Biochemist: The target is an N-acetyltransferase domain-containing protein from Bacillaceae, and the binder is a 93-residue minibinder.
Target sequence: MNLIKRSSLKEMNPSQLELVLAWRNQFFVRSVMYQDEEITFEQHHKWFAGIQADHTKQVKVFYFDDQPMGVVQISLDEQNKRAEWGFYIGEPQAPRGIGKLMGYLAIEYIFQQLSVRKLCAEVLSINAKSVHYHKKLGFQVEGNLKGHILKENQSVDVILMSLFPKDWNEKRVDILKQIEGRII
Starting binder, our first reference: MSEEIDKELIEFIKKALKQIKKFLKKYLKDKDESFKFFIEDYFEFLVELLKEVKNKSELEEVKEEIKQFIILLMILFPGDDKNKKLEEIKNSI

In silico complex, binder last:
Amino acid sequence: MNLIKRSSLKEMNPSQLELVLAWRNQFFVRSVMYQDEEITFEQHHKWFAGIQADHTKQVKVFYFDDQPMGVVQISLDEQNKRAEWGFYIGEPQAPRGIGKLMGYLAIEYIFQQLSVRKLCAEVLSINAKSVHYHKKLGFQVEGNLKGHILKENQSVDVILMSLFPKDWNEKRVDILKQIEGRII
Amino acid sequence: MSEEIDKELIEFIKKALKQIKKFLKKYLKDKDESFKFFIEDYFEFLVELLKEVKNKSELEEVKEEIKQFIILLMILFPGDDKNKKLEEIKNSI
Repeated sequence: MNLIKRSSLKEMNPSQLELVLAWRNQFFVRSVMYQDEEITFEQHHKWFAGIQADHTKQVKVFYFDDQPMGVVQISLDEQNKRAEWGFYIGEPQAPRGIGKLMGYLAIEYIFQQLSVRKLCAEVLSINAKSVHYHKKLGFQVEGNLKGHILKENQSVDVILMSLFPKDWNEKRVDILKQIEGRII
Repeated sequence: MSEEIDKELIEFIKKALKQIKKFLKKYLKDKDESFKFFIEDYFEFLVELLKEVKNKSELEEVKEEIKQFIILLMILFPGDDKNKKLEEIKNSI
């Protein structure tokens, strides 16, 4: 079965506000974000309303076998044709390795549909899974913001990572094969 | 090139172990089932990293800590199929 055909990215629906809030407030998600306190529904609703009002922001829900699994947020700098993204798998029972499939679909969308020349990510150094995940998708480290934030009275670095369309186009077939070898 | 990849993998292993330890401390304090899922999820990430290391001698500085965590997981979260997989991993390093 082709994993790409079993998966999709769709605009976040207002009826999913509570689901996505519950995902975002799980400790394993919060603990590796800039803000690790729980987000109130009012804050979450304002965030979503802001996304809908700003054409440079997009929020996608990732589906696998028609089940919602995770979130991809995209911020565009249109003048520089640059995007920044953030994401997480929220579903606790999501298949192992599904996050890399989500990332593959999102990068394909970003480079092919949004005409972006550079995709950027900021990853907390304590989020080793996300750092490793980005490297498996072909991202490269381009900077390190030393001691950039405090979490539980410890300073945490922020790793700056980037991906370019040329490098993605050269690697994406092999990356997809590696993803397919790991999910089943 | 392979040595640089293995050294990076060892650093990811160290970070995974640190995070597993943090989740375990919270689990023992709160008994919240969601921390059990975190511990298991991060352990699977650790197993993935272990499979990627080409030169197993690079594991020397971390292997005893990994074995201790595996034993602790067997005690805290027993299951026949799970313990068999954990024992295989422990013996492979």
Everything we discuss, structures and outcomes alike, is a computer prediction; no assay stands behind it. First mutant: Tyr42Glu, in the binder's second helix. An aromatic ring gives way to a negative charge. What happens?

Structural biologist: Predicted affinity hardly moves, so the reference stays as it is. Tyr42 packs against the target's Lys129, while Glu42 forms a salt bridge with that same lysine. Probably one kind of contact simply replaces the other, since a lysine can accommodate either a ring or an acid.

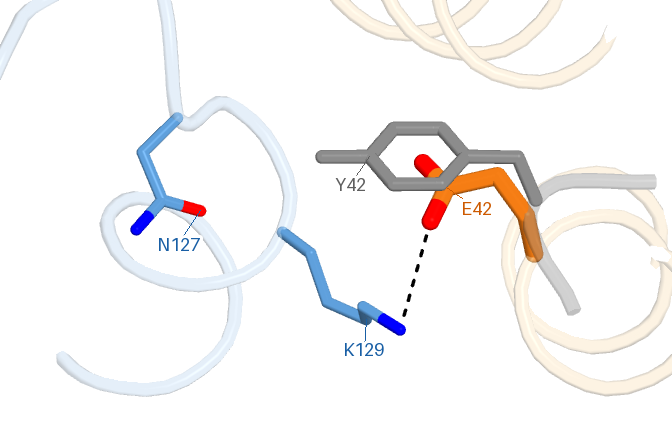
Tyr42Glu in close-up, with the old side chain in gray, the new one in orange, and the target's Asn127 and Lys129 in blue. Only one of the repeated predictions is pictured each time, with dashes for its possible hydrogen bonds; only those that persist from model to model count as bonds in the text.

Biochemist: Next is Phe38Ile, also in the second helix. It swaps a flat ring for a smaller, branched aliphatic chain.

Structural biologist: By the score it is level with the reference, and Phe38 is retained. The phenylalanine packs on the target's Phe27 and Phe28; the isoleucine keeps only Phe28. Both side chains are greasy, which may be why the smaller contact costs so little here.

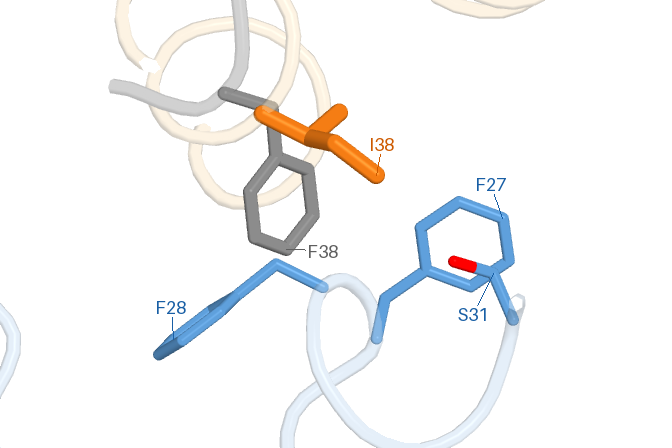
Phe38Ile beside the target's Phe27, Phe28 and Ser31.

Biochemist: Now a double mutant, Phe12Tyr/Glu44Asp. The first mutation adds a hydroxyl in helix 1; the second shortens an acid in helix 2.

Structural biologist: This one is superior by the score and becomes the new reference, carrying Tyr12 and Asp44. Phe12 packs on the target's Val131 and His132. Tyr12 keeps both, adds Ala128, and hydrogen-bonds to Lys135. Glu44 has only a marginal contact with the target's Arg96, whereas Asp44 makes a salt bridge with it. Lys15 also gains a hydrogen bond to the backbone of Ser125. The new polar contacts plausibly help, but the two mutations came together, so neither can claim the gain.

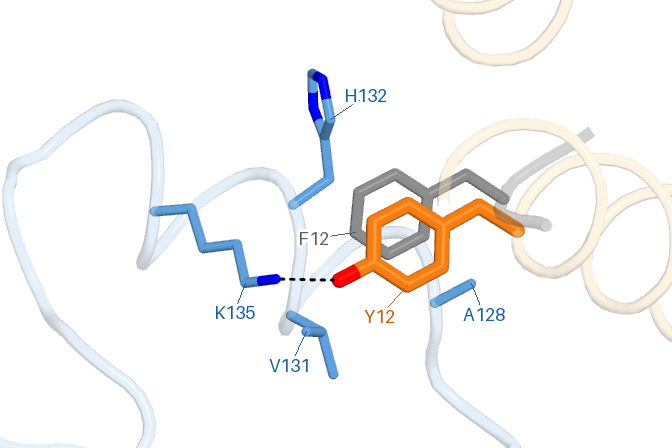
Phe12Tyr with the target's Ala128, Val131, His132 and Lys135.

Biochemist: Then Glu48Gln/Leu49Met/Glu52Ile, three neighbors in helix 2. Two acids lose their charge, and a leucine becomes a methionine.

Structural biologist: The mutant is predicted to bind far worse, so all three are dropped. In the reference, Glu48 forms salt bridges with the target's Lys100 and Arg182, Glu52 pairs with Lys136 and hydrogen-bonds to His132, and Leu49 packs on His132. For the mutant, the model does not settle on a trustworthy placement, so its new contacts can't be read. Removing two negative charges from a patch this basic is a likely cause, though Leu49Met may contribute.

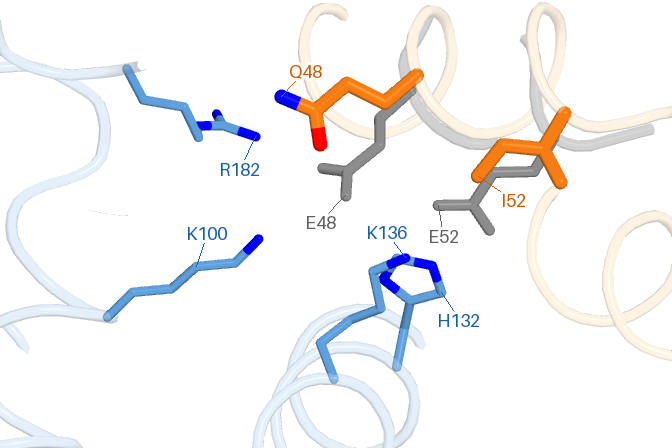
Glu48Gln and Glu52Ile, laid onto the earlier design's pose, near the target's Lys100, His132, Lys136 and Arg182.

Biochemist: Lys7Ser/Lys15Glu/Lys56Ile removes three lysines, two from helix 1 and one from helix 3. Position 15 even reverses its charge.

Structural biologist: There is no real change in predicted affinity, and the lysines stay. Positions 7 and 56 have no steady target contact before or after. Lys15 packs on the target's Ala128 and hydrogen-bonds to the backbone of Ser125; Glu15 loses that bond but packs on Ile126 and Ala128. Elsewhere, binder Glu4 picks up His132 and Lys135, while Glu40 loses a salt bridge with Arg96. Gains and losses may roughly cancel.

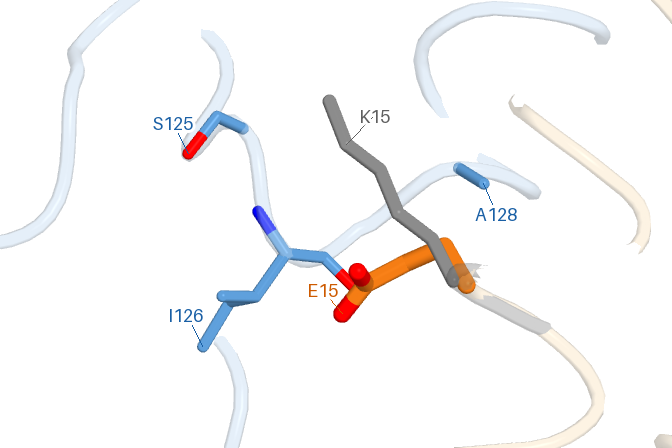
Lys15Glu with the target's Ser125, Ile126 and Ala128.

Biochemist: A single mutation next: Phe37Tyr in helix 2, one added hydroxyl.

Structural biologist: The predicted effect is neutral, so Phe37 remains. Both rings pack on the target's Pro92, and Tyr37 adds a hydrogen bond to the backbone of Ala94. The contacts don't explain why that extra bond brings no predicted benefit.

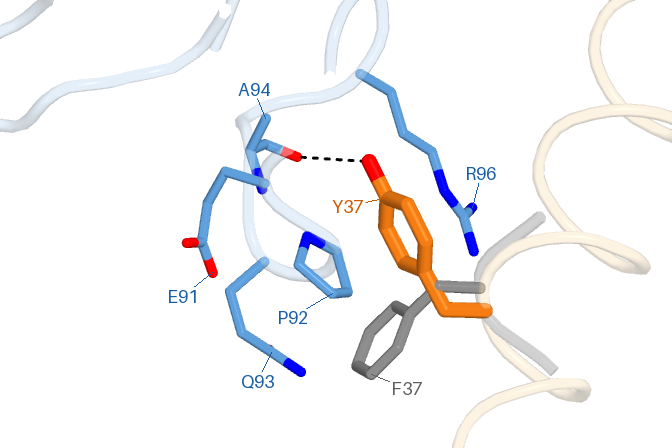
Phe37Tyr near the target's Glu91, Pro92, Gln93, Ala94 and Arg96.

Biochemist: Phe35Ala, again in helix 2, cuts a large aromatic side chain down to a methyl group.

Structural biologist: Predicted affinity rises, and Ala35 joins the reference. In the design it replaces, Phe35 has no steady target contact. Ala35 packs on the target's Phe28, which Lys26 and Asp32 now reach too, and Phe37 gains Ile89. The smaller side chain may let its neighbors fit more closely against the target. As the only mutation here, it accounts for the predicted gain.

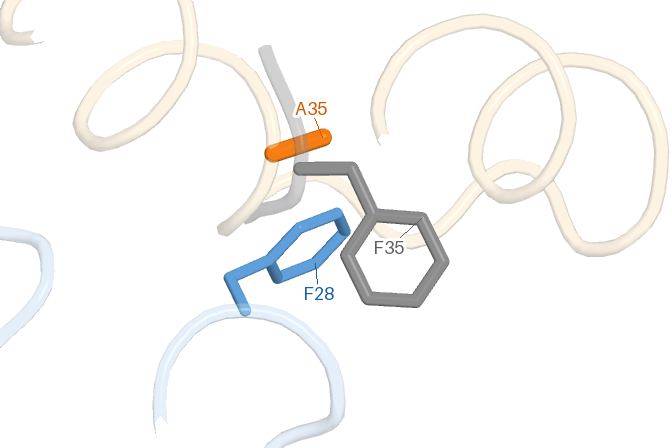
Phe35Ala beside the target's Phe28.

Biochemist: Ala35Leu/Asp44Phe/Phe45Tyr puts bulk back at 35, trades an acid for a ring at 44, and adds a hydroxyl at 45.

Structural biologist: It is inferior by a wide margin, and the reference holds. Leu35 packs on the target's Phe27 instead of Phe28. Phe44 packs on Arg96 but gives up Asp44's salt bridge. Tyr45 keeps Lys129 and His132, gains Tyr133 and loses Ala128. In helix 1, Lys15 also loses its hydrogen bond to Ser125. The missing charge pair at Arg96 is one plausible cost, but the three mutations can't be separated.

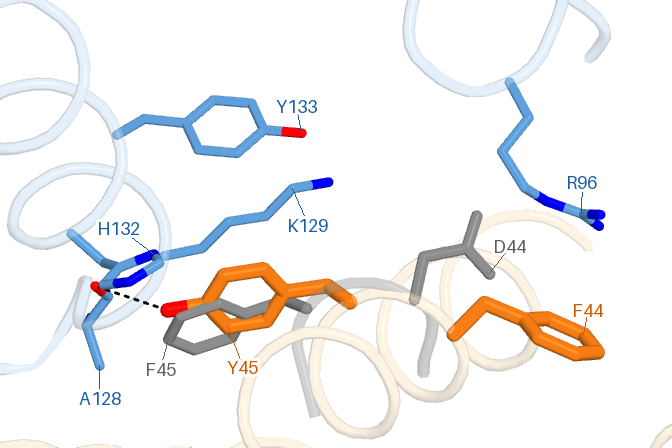
Phe45Tyr and Asp44Phe with the target's Arg96, Ala128, Lys129, His132 and Tyr133.

Biochemist: Lys26Tyr/Asp41Ser removes one charge from each of the first two helices.

Structural biologist: This mutant is predicted to bind worse, so neither mutation is kept. Tyr26 packs on the target's Phe27 and Phe28, just as Lys26 does. At 41, a salt bridge with Lys129 becomes a hydrogen bond from serine. Binder Lys82 also ends up close to Arg96, like charge near like charge. Losing the acid opposite Lys129 probably hurts, though the pair leaves that unproven.

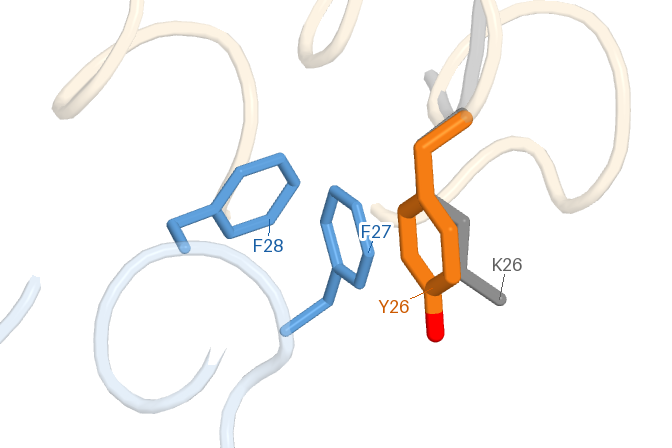
Lys26Tyr with the target's Phe27 and Phe28.

Biochemist: Glu8Asp/Ala35Met/Phe37Ile shortens an acid in helix 1, lengthens position 35, and replaces an aromatic ring at 37.

Structural biologist: Predicted affinity falls sharply, and the reference is unchanged. Glu8 has a salt bridge with the target's Lys135; Asp8 hardly meets that lysine. Met35 shifts from Phe28 to Phe27. Phe37 packs on Ile89, Pro92, Ala94 and Arg96, but Ile37 holds only Pro92. Ile37 may be too small to cover the surface the ring does, yet any of the three could carry the loss.

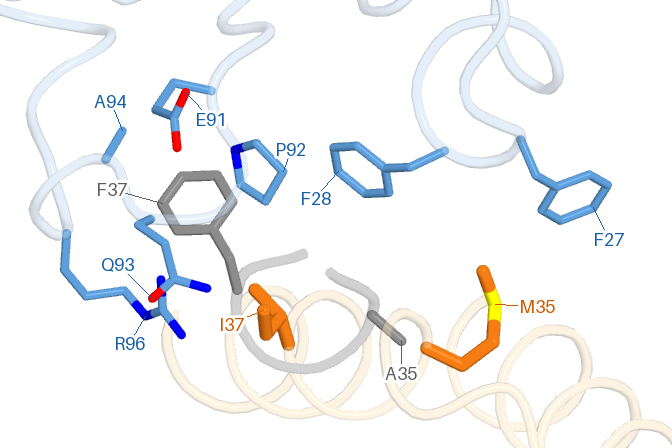
Phe37Ile and Ala35Met near the target's Phe27, Phe28, Glu91, Pro92, Gln93, Ala94 and Arg96.

Biochemist: Tyr12Glu/Lys26Glu/Phe37Tyr brings two new acids into helix 1 and returns to tyrosine at 37.

Structural biologist: The predicted effect is negative, and the mutant is set aside. Tyr37 retains all four of Phe37's contacts, and Glu26 still packs on the target's Phe27 and Phe28. Position 12 changes most: Tyr12 packs on Ala128 and Val131 and hydrogen-bonds to Lys135, while Glu12 makes only faint contact there. Glu8 also loses its salt bridge with Lys135. Losing the ring at 12 is the likeliest cause, but the set doesn't isolate it.

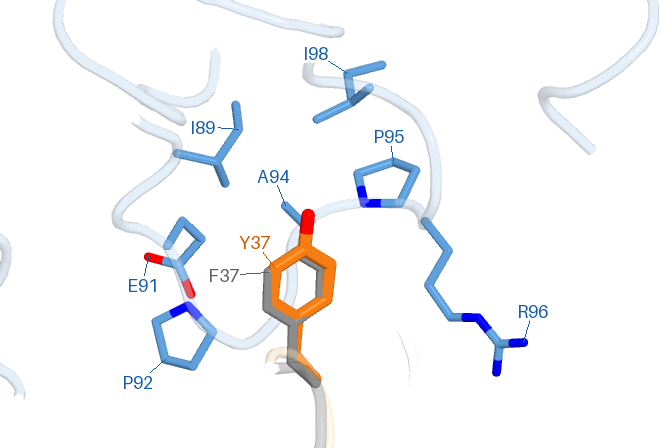
Phe37Tyr with the target's Ile89, Glu91, Pro92, Ala94, Pro95, Arg96 and Ile98.

Biochemist: Asp32Met/Phe38Ile pairs a loop position, acid to thioether, with the isoleucine we met earlier at 38.

Structural biologist: By the score it is inferior, so Asp32 and Phe38 stay. Asp32 packs on the target's Phe28, but Met32 has no steady contact. Phe38 touches Gln26, Phe28 and Val29; Ile38 keeps Phe28 alone. Less hydrophobic cover at 38 may matter, but the whole binder also sits differently on the target, so matching contacts one by one explains little.

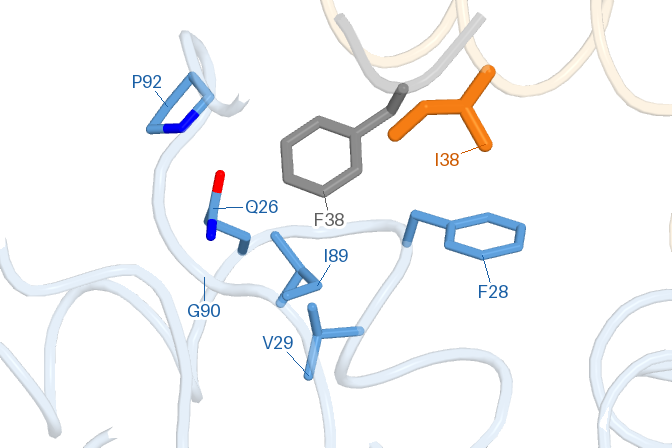
Phe38Ile near the target's Gln26, Phe28, Val29, Ile89, Gly90 and Pro92.

Biochemist: Leu49Phe, alone, in helix 2: one hydrophobic residue for a larger one.

Structural biologist: The mutant is predicted to bind much worse, and Leu49 is retained. Both side chains pack on the target's His132, so the damage shows elsewhere. Tyr12 loses its hydrogen bond to Lys135, Lys15 its packing on Ala128, and Lys22 its packing on Phe27. The bulkier ring probably disturbs how helix 1 settles.

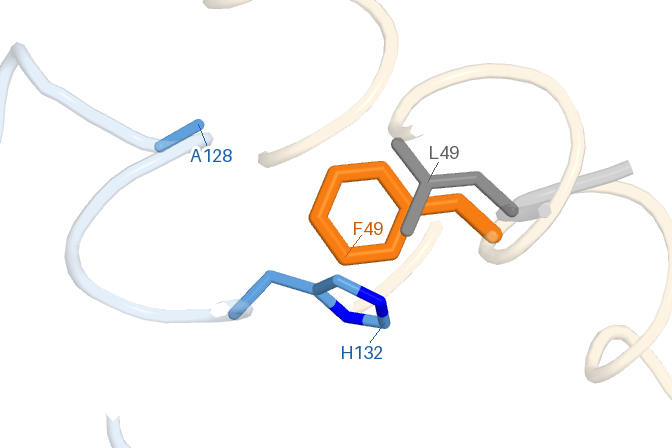
Leu49Phe with the target's Ala128 and His132.

Biochemist: Ser34Arg/Tyr42Gln/Ile71Asp lengthens a side chain at 34, replaces the ring at 42 with an amide, and puts an acid in helix 4.

Structural biologist: It is superior by the score, and all three mutations enter the reference. Ser34 packs on the target's Pro92; Arg34 covers Pro92 and Gln26. Gln42 has only a light contact with Lys129, though neighboring Asp41 now packs there. Position 71 has no steady target contact either way. Some contacts vanish, including Glu48's salt bridge with Lys100. Arg34's longer reach may help, but the gain belongs to the set.

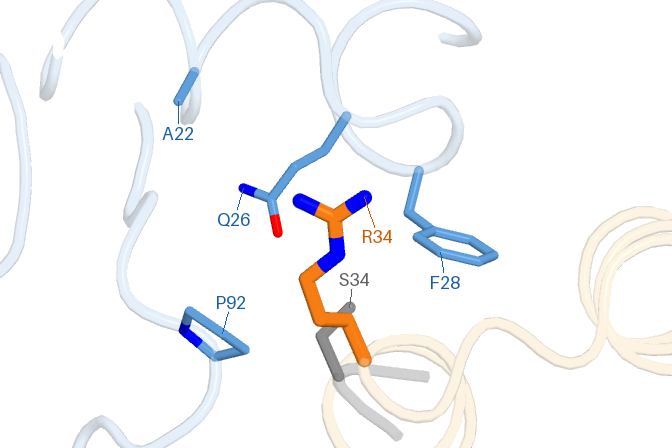
Ser34Arg near the target's Ala22, Gln26, Phe28 and Pro92.

Biochemist: Phe23Trp/Lys82Tyr enlarges a ring in helix 1 and replaces a lysine with an aromatic in helix 5.

Structural biologist: The two designs score about evenly, so the reference stands. Trp23 still packs on the target's Phe27 and Phe28 and adds a hydrogen bond to Ser31. Tyr82 gains packing on Arg96, where Lys82 has no steady contact. Against that, Lys26 loses Phe28 and Asp41 loses its packing on Lys129, which may offset the gains.

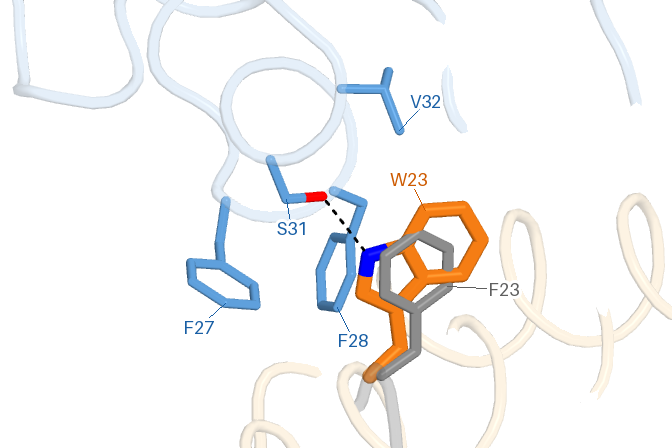
Phe23Trp with the target's Phe27, Phe28, Ser31 and Val32.

Biochemist: Tyr12Trp/Arg34Tyr places a larger ring at 12 and an aromatic at 34.

Structural biologist: Predicted affinity falls, and both mutations are rejected. Trp12 packs on the target's His132 and Lys135 but loses Ala128, Val131 and the hydrogen bond to Lys135. Tyr34 keeps Pro92 and loses Gln26. Tryptophan may be too large to fit as tyrosine does, though the change at 34 could share the blame.

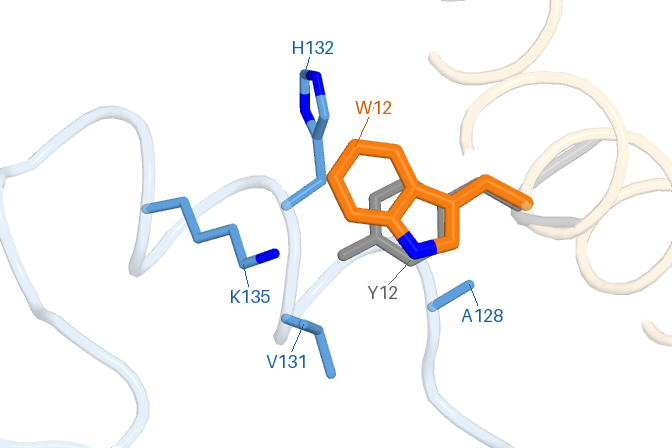
Tyr12Trp with the target's Ala128, Val131, His132 and Lys135.

Biochemist: Which design stands at the end, then?

Structural biologist: The one with Phe12Tyr, Ser34Arg, Phe35Ala, Tyr42Gln, Glu44Asp and Ile71Asp. It is predicted to bind far better than the starting design, with a confidently modelled interface.
Final binder: MSEEIDKELIEYIKKALKQIKKFLKKYLKDKDERAKFFIEDQFDFLVELLKEVKNKSELEEVKEEIKQFIDLLMILFPGDDKNKKLEEIKNSI

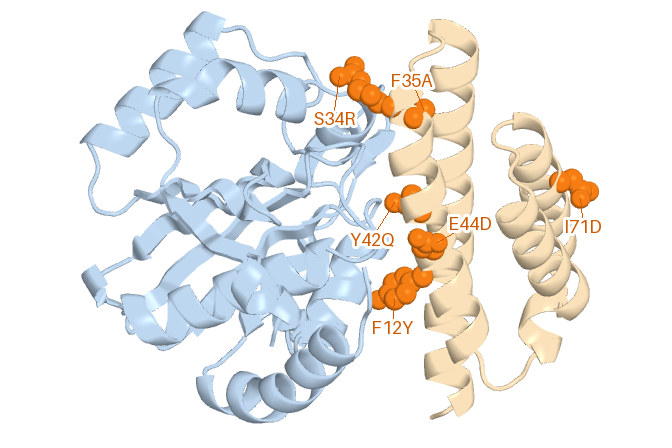
The whole final complex, with the target in pale blue, the binder in pale orange, and the side chains that differ from the start as orange spheres.

Biochemist: So what does this target want from a binder?

Structural biologist: The predictions favor two helices that combine hydrophobic packing with well-placed acids. Around the target's Phe27 and Phe28, they favor an aromatic at 23, with Phe and Trp about equal, and a small residue at 35. Ala35 is supported by a single mutation; Leu and Met there appear only in losing sets. Position 37 accepts Phe or Tyr, while Ile falls in a losing set. At 38, Ile is neutral alone in the starting design but part of a worse pair later.

Biochemist: And the basic side of the target?

Structural biologist: There the predictions favor acids: Glu8 facing Lys135, Asp41 facing Lys129, Asp44 facing Arg96, and Glu52 facing Lys136, with Glu48 close by on His132. Mutants that remove or shorten these acids mostly do worse, Glu44Asp being the exception, but always alongside other mutations. Tyr12 suits its spot by both packing and hydrogen bonding; Glu and Trp do worse there, again in combinations. Position 42 looks tolerant.

Biochemist: What should a designer avoid?

Structural biologist: Chiefly extra bulk where the helices fit closely. Leu49Phe is the clearest warning, because it stands alone and the predicted loss is large. Also be wary of trading acids near the target's lysines and arginines for neutral residues. And don't count contacts as proof: a new hydrogen bond, as with Phe37Tyr, can leave predicted affinity where it was.